# Tuning a nanobody against Halobacterium Vng6269c

The nanobody covered a patch of Vng6269c, a Halobacterium protein, where a strand lay beside a group of helices. The surface mixed hydrophobic side chains with polar and charged ones.

Target sequence: MTTHAPTAIPERTTEEWTVTQTDDVVQVTITRTVAPRNRVDGFLFDLFDADRDRKLVLDAVGATVWRACDGTNTVADIASRVADEHDAERVAPVEETLGHFLMQLGEKDLLRFEE

Starting nanobody: QVQLVESGGGLVQAGGSLRLSCAASGLTSSLSEMAWFRRAPGKEREFVAAISLSGGSTYYADSVKGRFTISRDHAKNTVSLQMNSLRPEDTAVYYCAALDKTYLPFSYGKEGYAYWGQGTRVTVSA

Modelled complex:
């Protein structure tokens, strides 16, 4: 799949995430729960109390992007915010890198896009 | 508990081609992405290319776009880097790296990659 258009509007698919700070680094941790597909799978999940919750940690720039994906900002708006809030050396080339990052989140079903 | 082993490095003349391979073993189901980095003499490691293990999406550093191709072997435990139109500035030790499913960096800096191979040397002569 190609990256999304600059006019696309990404929106988070979950509210289960937190902002954390370690030293001077801001991160986001997203919690995902894998739902059982049938009664047997559900029984095994309960029996093992296993890794049904999946955590995904985003770095400081990823956290900026994730927090901006509230259904009110275009990809272009988010690119501008990333460029404003972070050193160019870390984020350039912003549009291309952002497009790939958003596609990765979309592949994980963590974002939906309105085109 | 993931081991990465690179192969395919060597000496090649400018304009030539070389194919690197990276074999992953161990708990490979914990991986979300595999990538190639390189370190030229006197420089820090820099990103070269990455491939998502779930969606197959690829990403390349600007310096190698159109010349290098990352691909995943049908066996899914091997990632390859086809390097065409090689230049002397491509001379470096090339490292395979893998990203754990629990971390996703915005850009392809070396931070966040949990597993690294030993490296394979590529020398491109003028």
């Amino acid at each position: 799949m190609t990256t999304h258009a600059p006019t696309a509007i990404p929106e988070r698919t979950t509210e289960e995430w937190t902002v954390t700070q370690t030293d001077d680094v801001v991160q986001v941790t997203i919690t995902r729960t894998v739902a059982p597909r049938n009664r047997v799978d559900g029984f095994l999940f309960d029996l093992f109390d296993a890794d049904r919750d999946r955590k995904l940690v985003l770095d400081a720039v990823g956290a900026t992007v994730w927090r901006a994906c509230d259904g009110t900002n275009t990809v272009a708006d988010i690119a501008s915010r990333v460029a404003d809030e972070h050193d160019a050396e870390r984020v350039a080339p912003v549009e291309e890198t952002l497009g790939h990052f958003l596609m990765q989140l979309g592949e994980k079903d963590l974002l939906r896009f309105e085109e | 508990q993931v081991q990465l082993v690179e192969s395919g490095g060597g000496l090649v003349q400018a304009g030539g081609s070389l194919r690197l391979s990276c074999a992953a073993s161990g708990l490979t189901s914990s991986l979300s992405e595999m990538a190639w980095f390189r370190r030229a003499p006197g420089k820090e490691r820099e990103f070269v290319a990455a491939i998502s293990l779930s969606g197959g999406s690829t990403y390349y550093a600007d310096s190698v776009k159109g010349r290098f191709t990352i691909s995943r072997d049908h066996a899914k435990n091997t990632v390859s880097l086809q390097m065409n139109s090689l230049r002397p500035e491509d001379t470096a030790v090339y490292y395979c790296a893998a990203l754990d499913k629990t971390y996703l960096p915005f850009s392809y800096g070396k931070e966040g990659y949990a597993y690294w191979g030993q490296g394979t040397r590529v020398t491109v002569s003028a």

All structures and outcomes here came from computed predictions, and no affinity was measured. Each step mutated the reference, meaning the best nanobody so far, and was compared with it. Residues are numbered sequentially along each chain, not by an antibody scheme.

## 1. S57I and T102N

The binder's S57, in CDR2, had no steady target contact, while T102, in CDR3, shared a backbone hydrogen bond with target V57. Together, the mutations were predicted to diminish binding. The variant could not be placed reliably on the target, so contacts offered no explanation.

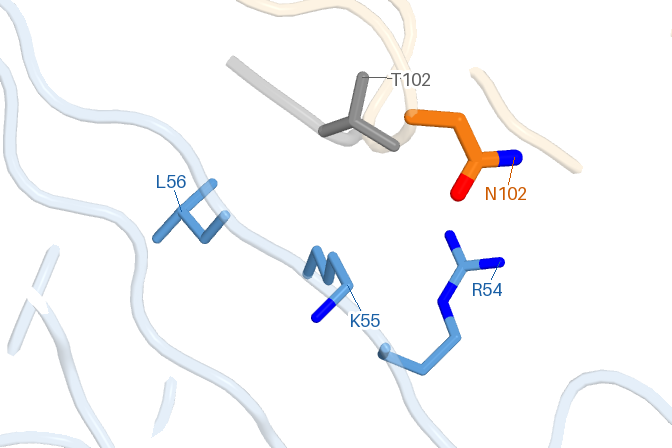
T102N near target R54, K55 and L56, with the variant laid onto the earlier pose (old side chain gray, new one orange, target residues blue). In every panel, a dashed line is a polar contact in that particular model; only those that persist from model to model count as bonds in the text.

## 2. T102N

This step changed only T102, the backbone partner of target V57. Predicted binding stayed about level, and the starting design remained the reference. N102 kept that bond, which needs no particular side chain, and added one to the backbone of target R52 without evident benefit.

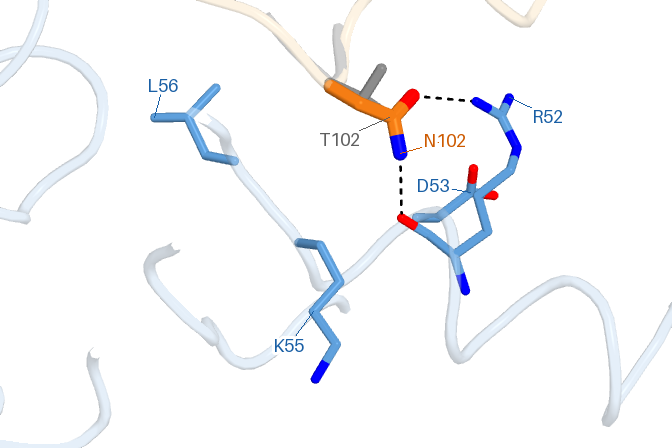
T102N beside target R52, D53, K55 and L56.

## 3. S32Q and F106L

S32, in CDR1, made no lasting contact. F106, in CDR3, nestled against target V61, V65, V82, V91, T97, L98 and F101, and its backbone hydrogen-bonded to target D59.

The prediction was diminished binding. No dependable pose emerged. Leucine may have filled the hydrophobic pocket less fully, but its effect could not be separated from that of S32Q.

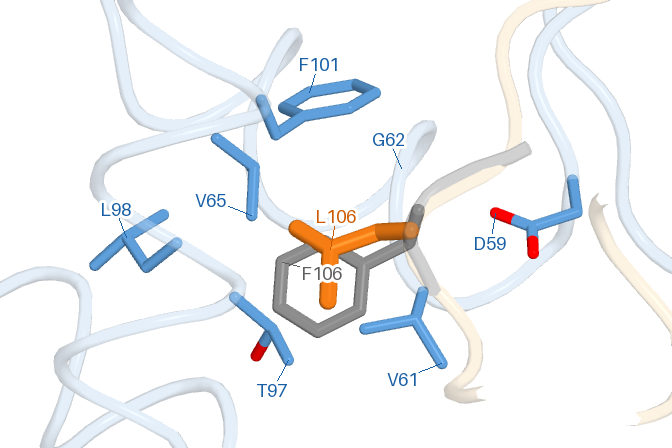
F106L among target D59, V61, V65, T97, L98 and F101.

## 4. P105H and F106L

In CDR3, P105 only grazed target D59 and F101, next to the pocket-filling F106. This pair left predicted binding essentially unchanged and was not kept.

The pose shifted, and L106 fell short of target V82 and V91, while binder L104 lost target Q104. In exchange, H105 rested against target D59, binder L104 and S107 made backbone hydrogen bonds to that residue, and binder Y103 bonded to target Q27. These gains may have offset the lost packing.

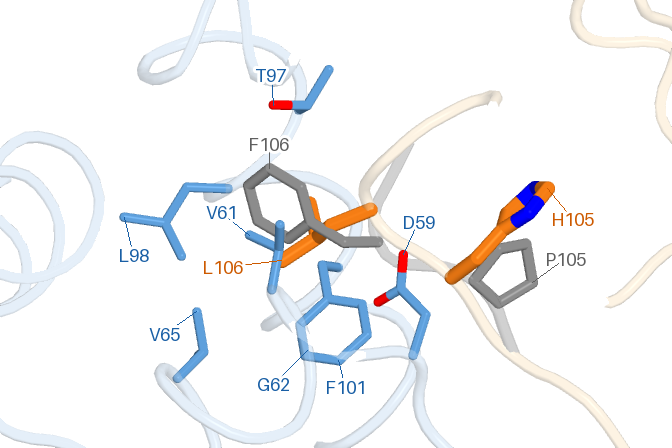
P105H and F106L with target D59, V61, V65, T97, L98 and F101.

## 5. E33N and T102N

E33, in CDR1, had no steady partner, and T102 held its backbone bond to target V57. The combination was predicted to boost binding greatly and became the reference.

N33 formed a hydrogen bond with target Q104, and N102 preserved the backbone pairing. Because T102N alone had been neutral, the gain pointed to E33N, possibly helped by N102. A neutral amide can both donate and accept hydrogen bonds, which suits a glutamine partner, and it costs less to bury than a carboxylate.

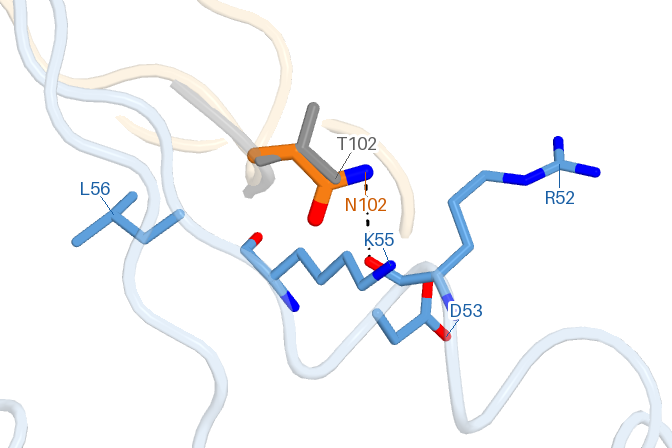
T102N near target R52, D53, K55 and L56.

## 6. Y59N and S107T

In the new reference, Y59 of CDR2 brushed target A92, P93, E96 and T97, and S107 of CDR3 lightly touched target R90 and T97. Binding was predicted to diminish. N59 lay against target H100, while T107 skimmed target D59, R90 and V91. Neither change clearly accounted for the loss.

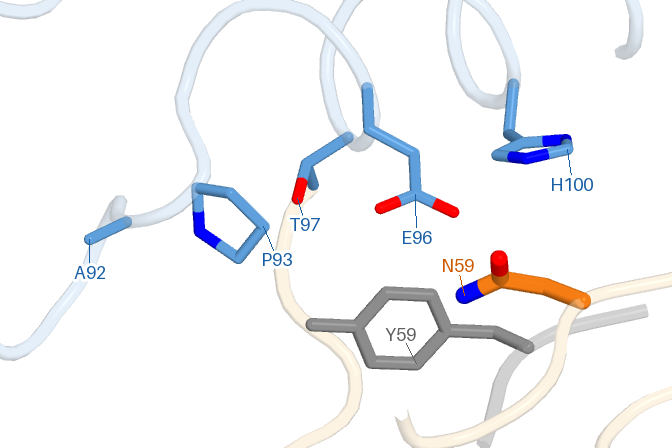
Y59N beside target A92, P93, E96, T97 and H100.

## 7. Y59N

Here Y59, with its glancing contacts around target E96, was replaced alone. This too diminished predicted binding. N59 found no steady partner, and binder N33 lost its bond to target Q104, suggesting that the mutation disturbed the fit beyond its own site.

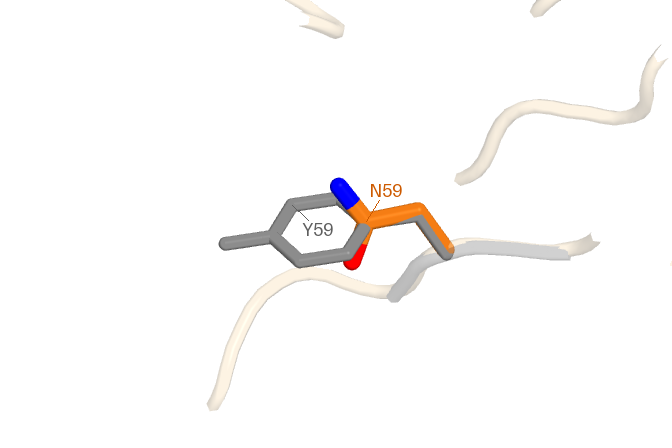
Y59N with the old binder laid onto the new pose and no target residue near enough to draw.

## 8. N102S

The binder's N102 was paired, backbone to backbone, with target V57. Serine made no appreciable difference to predicted binding, so asparagine stayed. The same bond had now formed with threonine, asparagine and serine, implying that the main chain mattered more than the choice among these small polar residues.

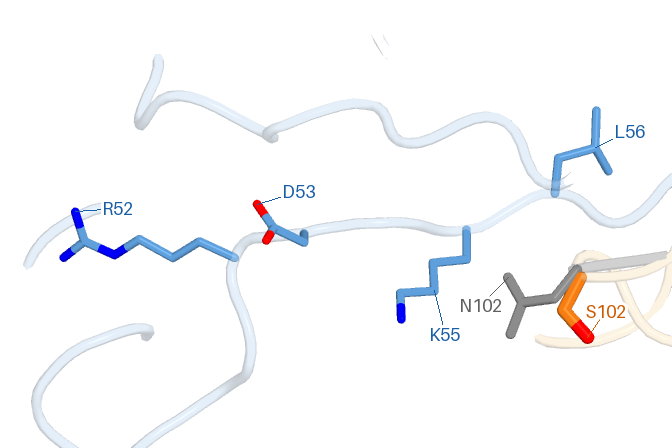
N102S near target R52, D53, K55 and L56.

## 9. Y59R

Arginine replaced the binder tyrosine that grazed target A92, P93, E96 and T97. The mutation was predicted to diminish binding. R59 leaned on target H100 but formed no salt bridge with target E96, so its positive charge may have gone uncompensated.

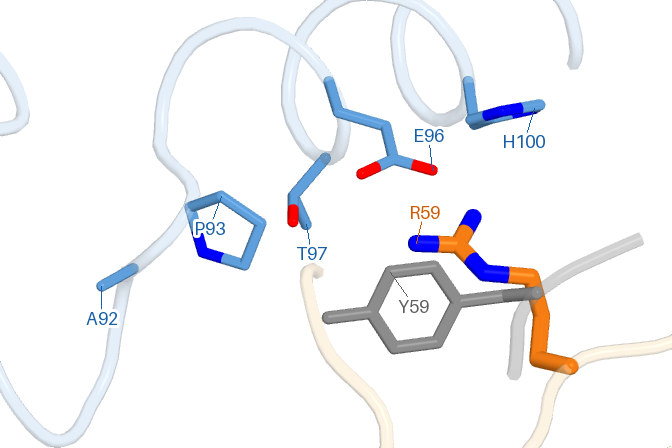
Y59R beside target A92, P93, E96, T97 and H100.

## 10. Y59N and Y113F

Y59 still touched the target only lightly around E96, and Y113, in CDR3, had no steady contact. The pair boosted predicted binding, and both mutations were carried forward.

N59 settled against target H100, while F113 made no steady contact either. Since Y59N alone had been unfavorable, removing the hydroxyl at binder position 113 apparently mattered, perhaps through the conformation of CDR3. The contacts did not explain how, and Y113F was never tested alone.

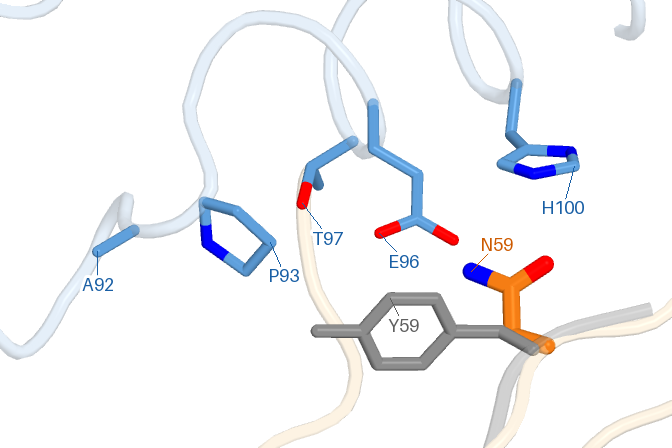
Y59N with target A92, P93, E96, T97 and H100.

## 11. P105H and F106S

P105 skimmed target D59 and F101, and F106 occupied the pocket lined by target V61, V65, L98 and their neighbors. Predicted binding was sharply diminished, and no reliable pose was found. A small, polar serine probably could not replace the buried ring, although losing the rigid proline may also have contributed.

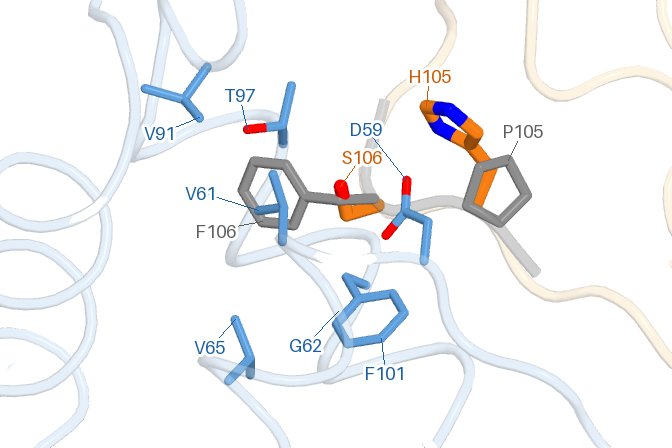
P105H and F106S among target D59, V61, V65, V91, T97 and F101.

## 12. S57I

By now the binder's S57 was hydrogen-bonded to target H100. Isoleucine was predicted to boost binding, and this variant became the reference.

I57 packed against target M103, Q104 and E107, while binder N59 took over hydrogen bonding to H100. The branched hydrocarbon plausibly suited the methionine and the aliphatic stems of its polar neighbors. The same mutation had been part of an unfavorable pair in step 1, so its value probably depended on the changes acquired since.

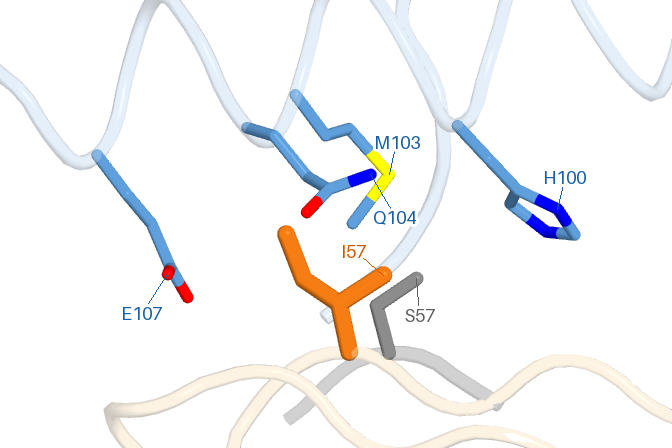
S57I beside target H100, M103, Q104 and E107.

## 13. S52K

S52, in CDR2, made only marginal contact with target Q104 and E107. With lysine there, binding was predicted to diminish greatly.

K52 found no stable partner, despite the nearby glutamate. Target Q104 lost both its hydrogen bond with binder N33 and its packing with binder I57, and target E107 lost its bond with binder S54. The long side chain probably crowded a closely fitted region.

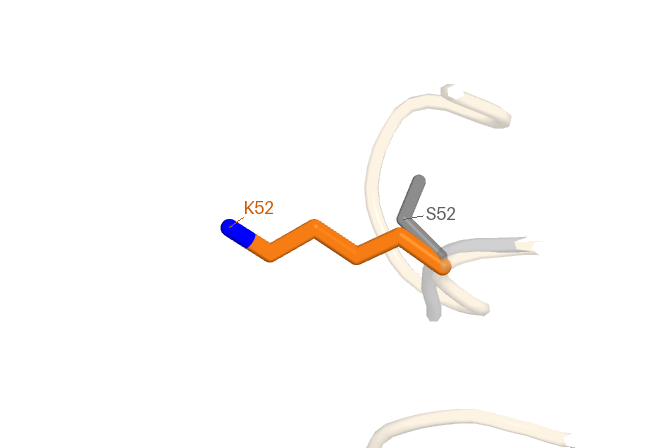
S52K with the old binder laid onto the new pose and no target residue close enough to show.

## 14. T58Y and Y103M

T58, in CDR2, just reached target H100, while Y103, in CDR3, lay across target V57 and D59. The double mutation markedly diminished predicted binding.

Y58 still only grazed H100. M103 kept target V57 but lost D59, and binder N102 lost a hydrogen bond to the backbone of target K55. The flat ring of Y103 may have braced the loop against the strand, though added bulk at binder position 58 could also have been responsible.

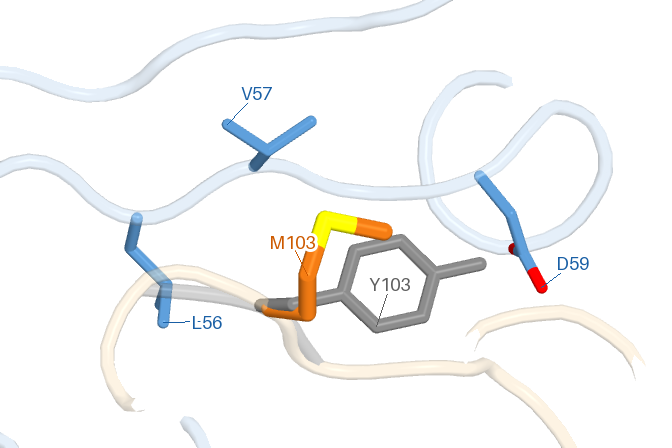
Y103M near target L56, V57 and D59.

## 15. L104Y and F106I

L104, in CDR3, sat among target L56, L58, F101, Q104 and L105 and paired its backbone with target V57. F106 filled the adjoining pocket. Changing both was predicted to diminish binding severely, and the variant had no trustworthy pose. Tyrosine may have been too large for the first site, or isoleucine poorly shaped for the second.

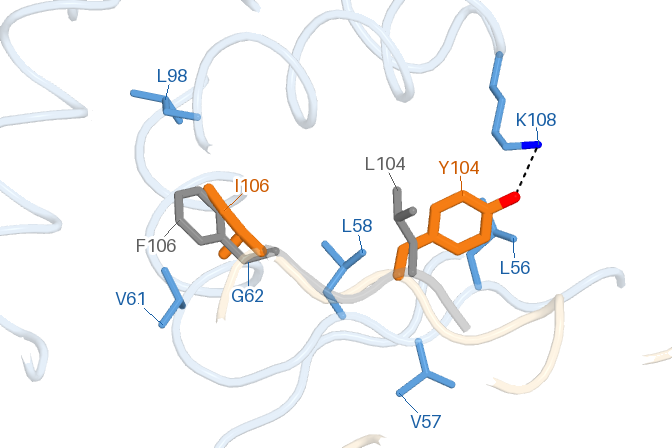
L104Y and F106I among target L56, V57, L58, V61, L98 and K108.

## 16. I57T and P105S

I57 rested on target M103, Q104 and E107, and P105 lightly touched target D59 and F101. The result was a large drop in predicted binding.

T57 contacted target H100 instead of the three former partners. S105 lay against target D59 and binder L104 gained a backbone bond to that residue, but binder N102 lost its bond to target K55. Reduced hydrophobic packing, a looser CDR3, or both could have caused the decline.

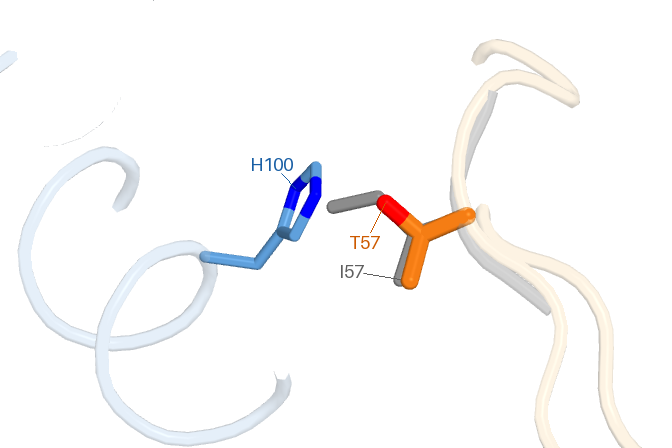
I57T beside target H100, with the old binder laid onto the new pose.

## What the predictions favored

The best design came from step 12 and carried E33N, S57I, Y59N, T102N and Y113F. It was predicted to bind far better than the starting nanobody, with a confidently modelled interface.

Final nanobody: QVQLVESGGGLVQAGGSLRLSCAASGLTSSLSNMAWFRRAPGKEREFVAAISLSGGITNYADSVKGRFTISRDHAKNTVSLQMNSLRPEDTAVYYCAALDKNYLPFSYGKEGFAYWGQGTRVTVSA

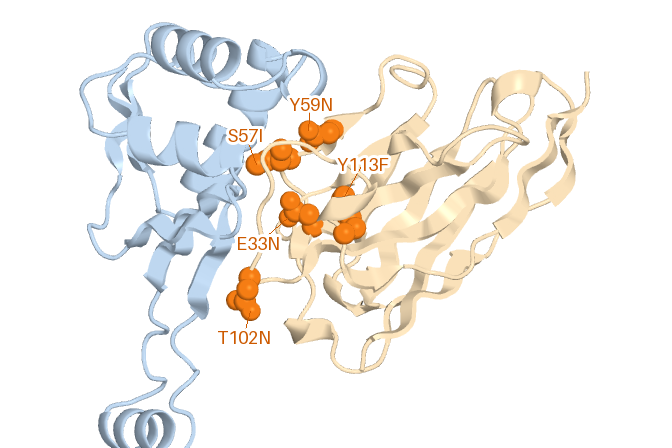
The final complex, with the target pale blue, the binder pale orange and side chains that differ from the start as orange spheres.

The predictions favored a CDR3 that paired its backbone with target V57 and set L104 and F106 into the hydrophobic surface between strand and helices, with Y103 alongside. Binder position 102 accepted several small polar residues. On the helix bearing target H100, Q104 and E107, the preferred arrangement was a neutral amide at binder position 33 and a hydrophobic isoleucine at 57, supported by hydrogen bonds from binder S54, N59 and Y108. Context mattered, as N59 was favored only together with F113, and I57 only in the later background.

The clearest single change to avoid was a long, charged side chain at binder position 52. Evidence from paired mutations also argued for keeping I57, Y103 and L104, and for a large hydrophobic residue at binder position 106, preferably phenylalanine.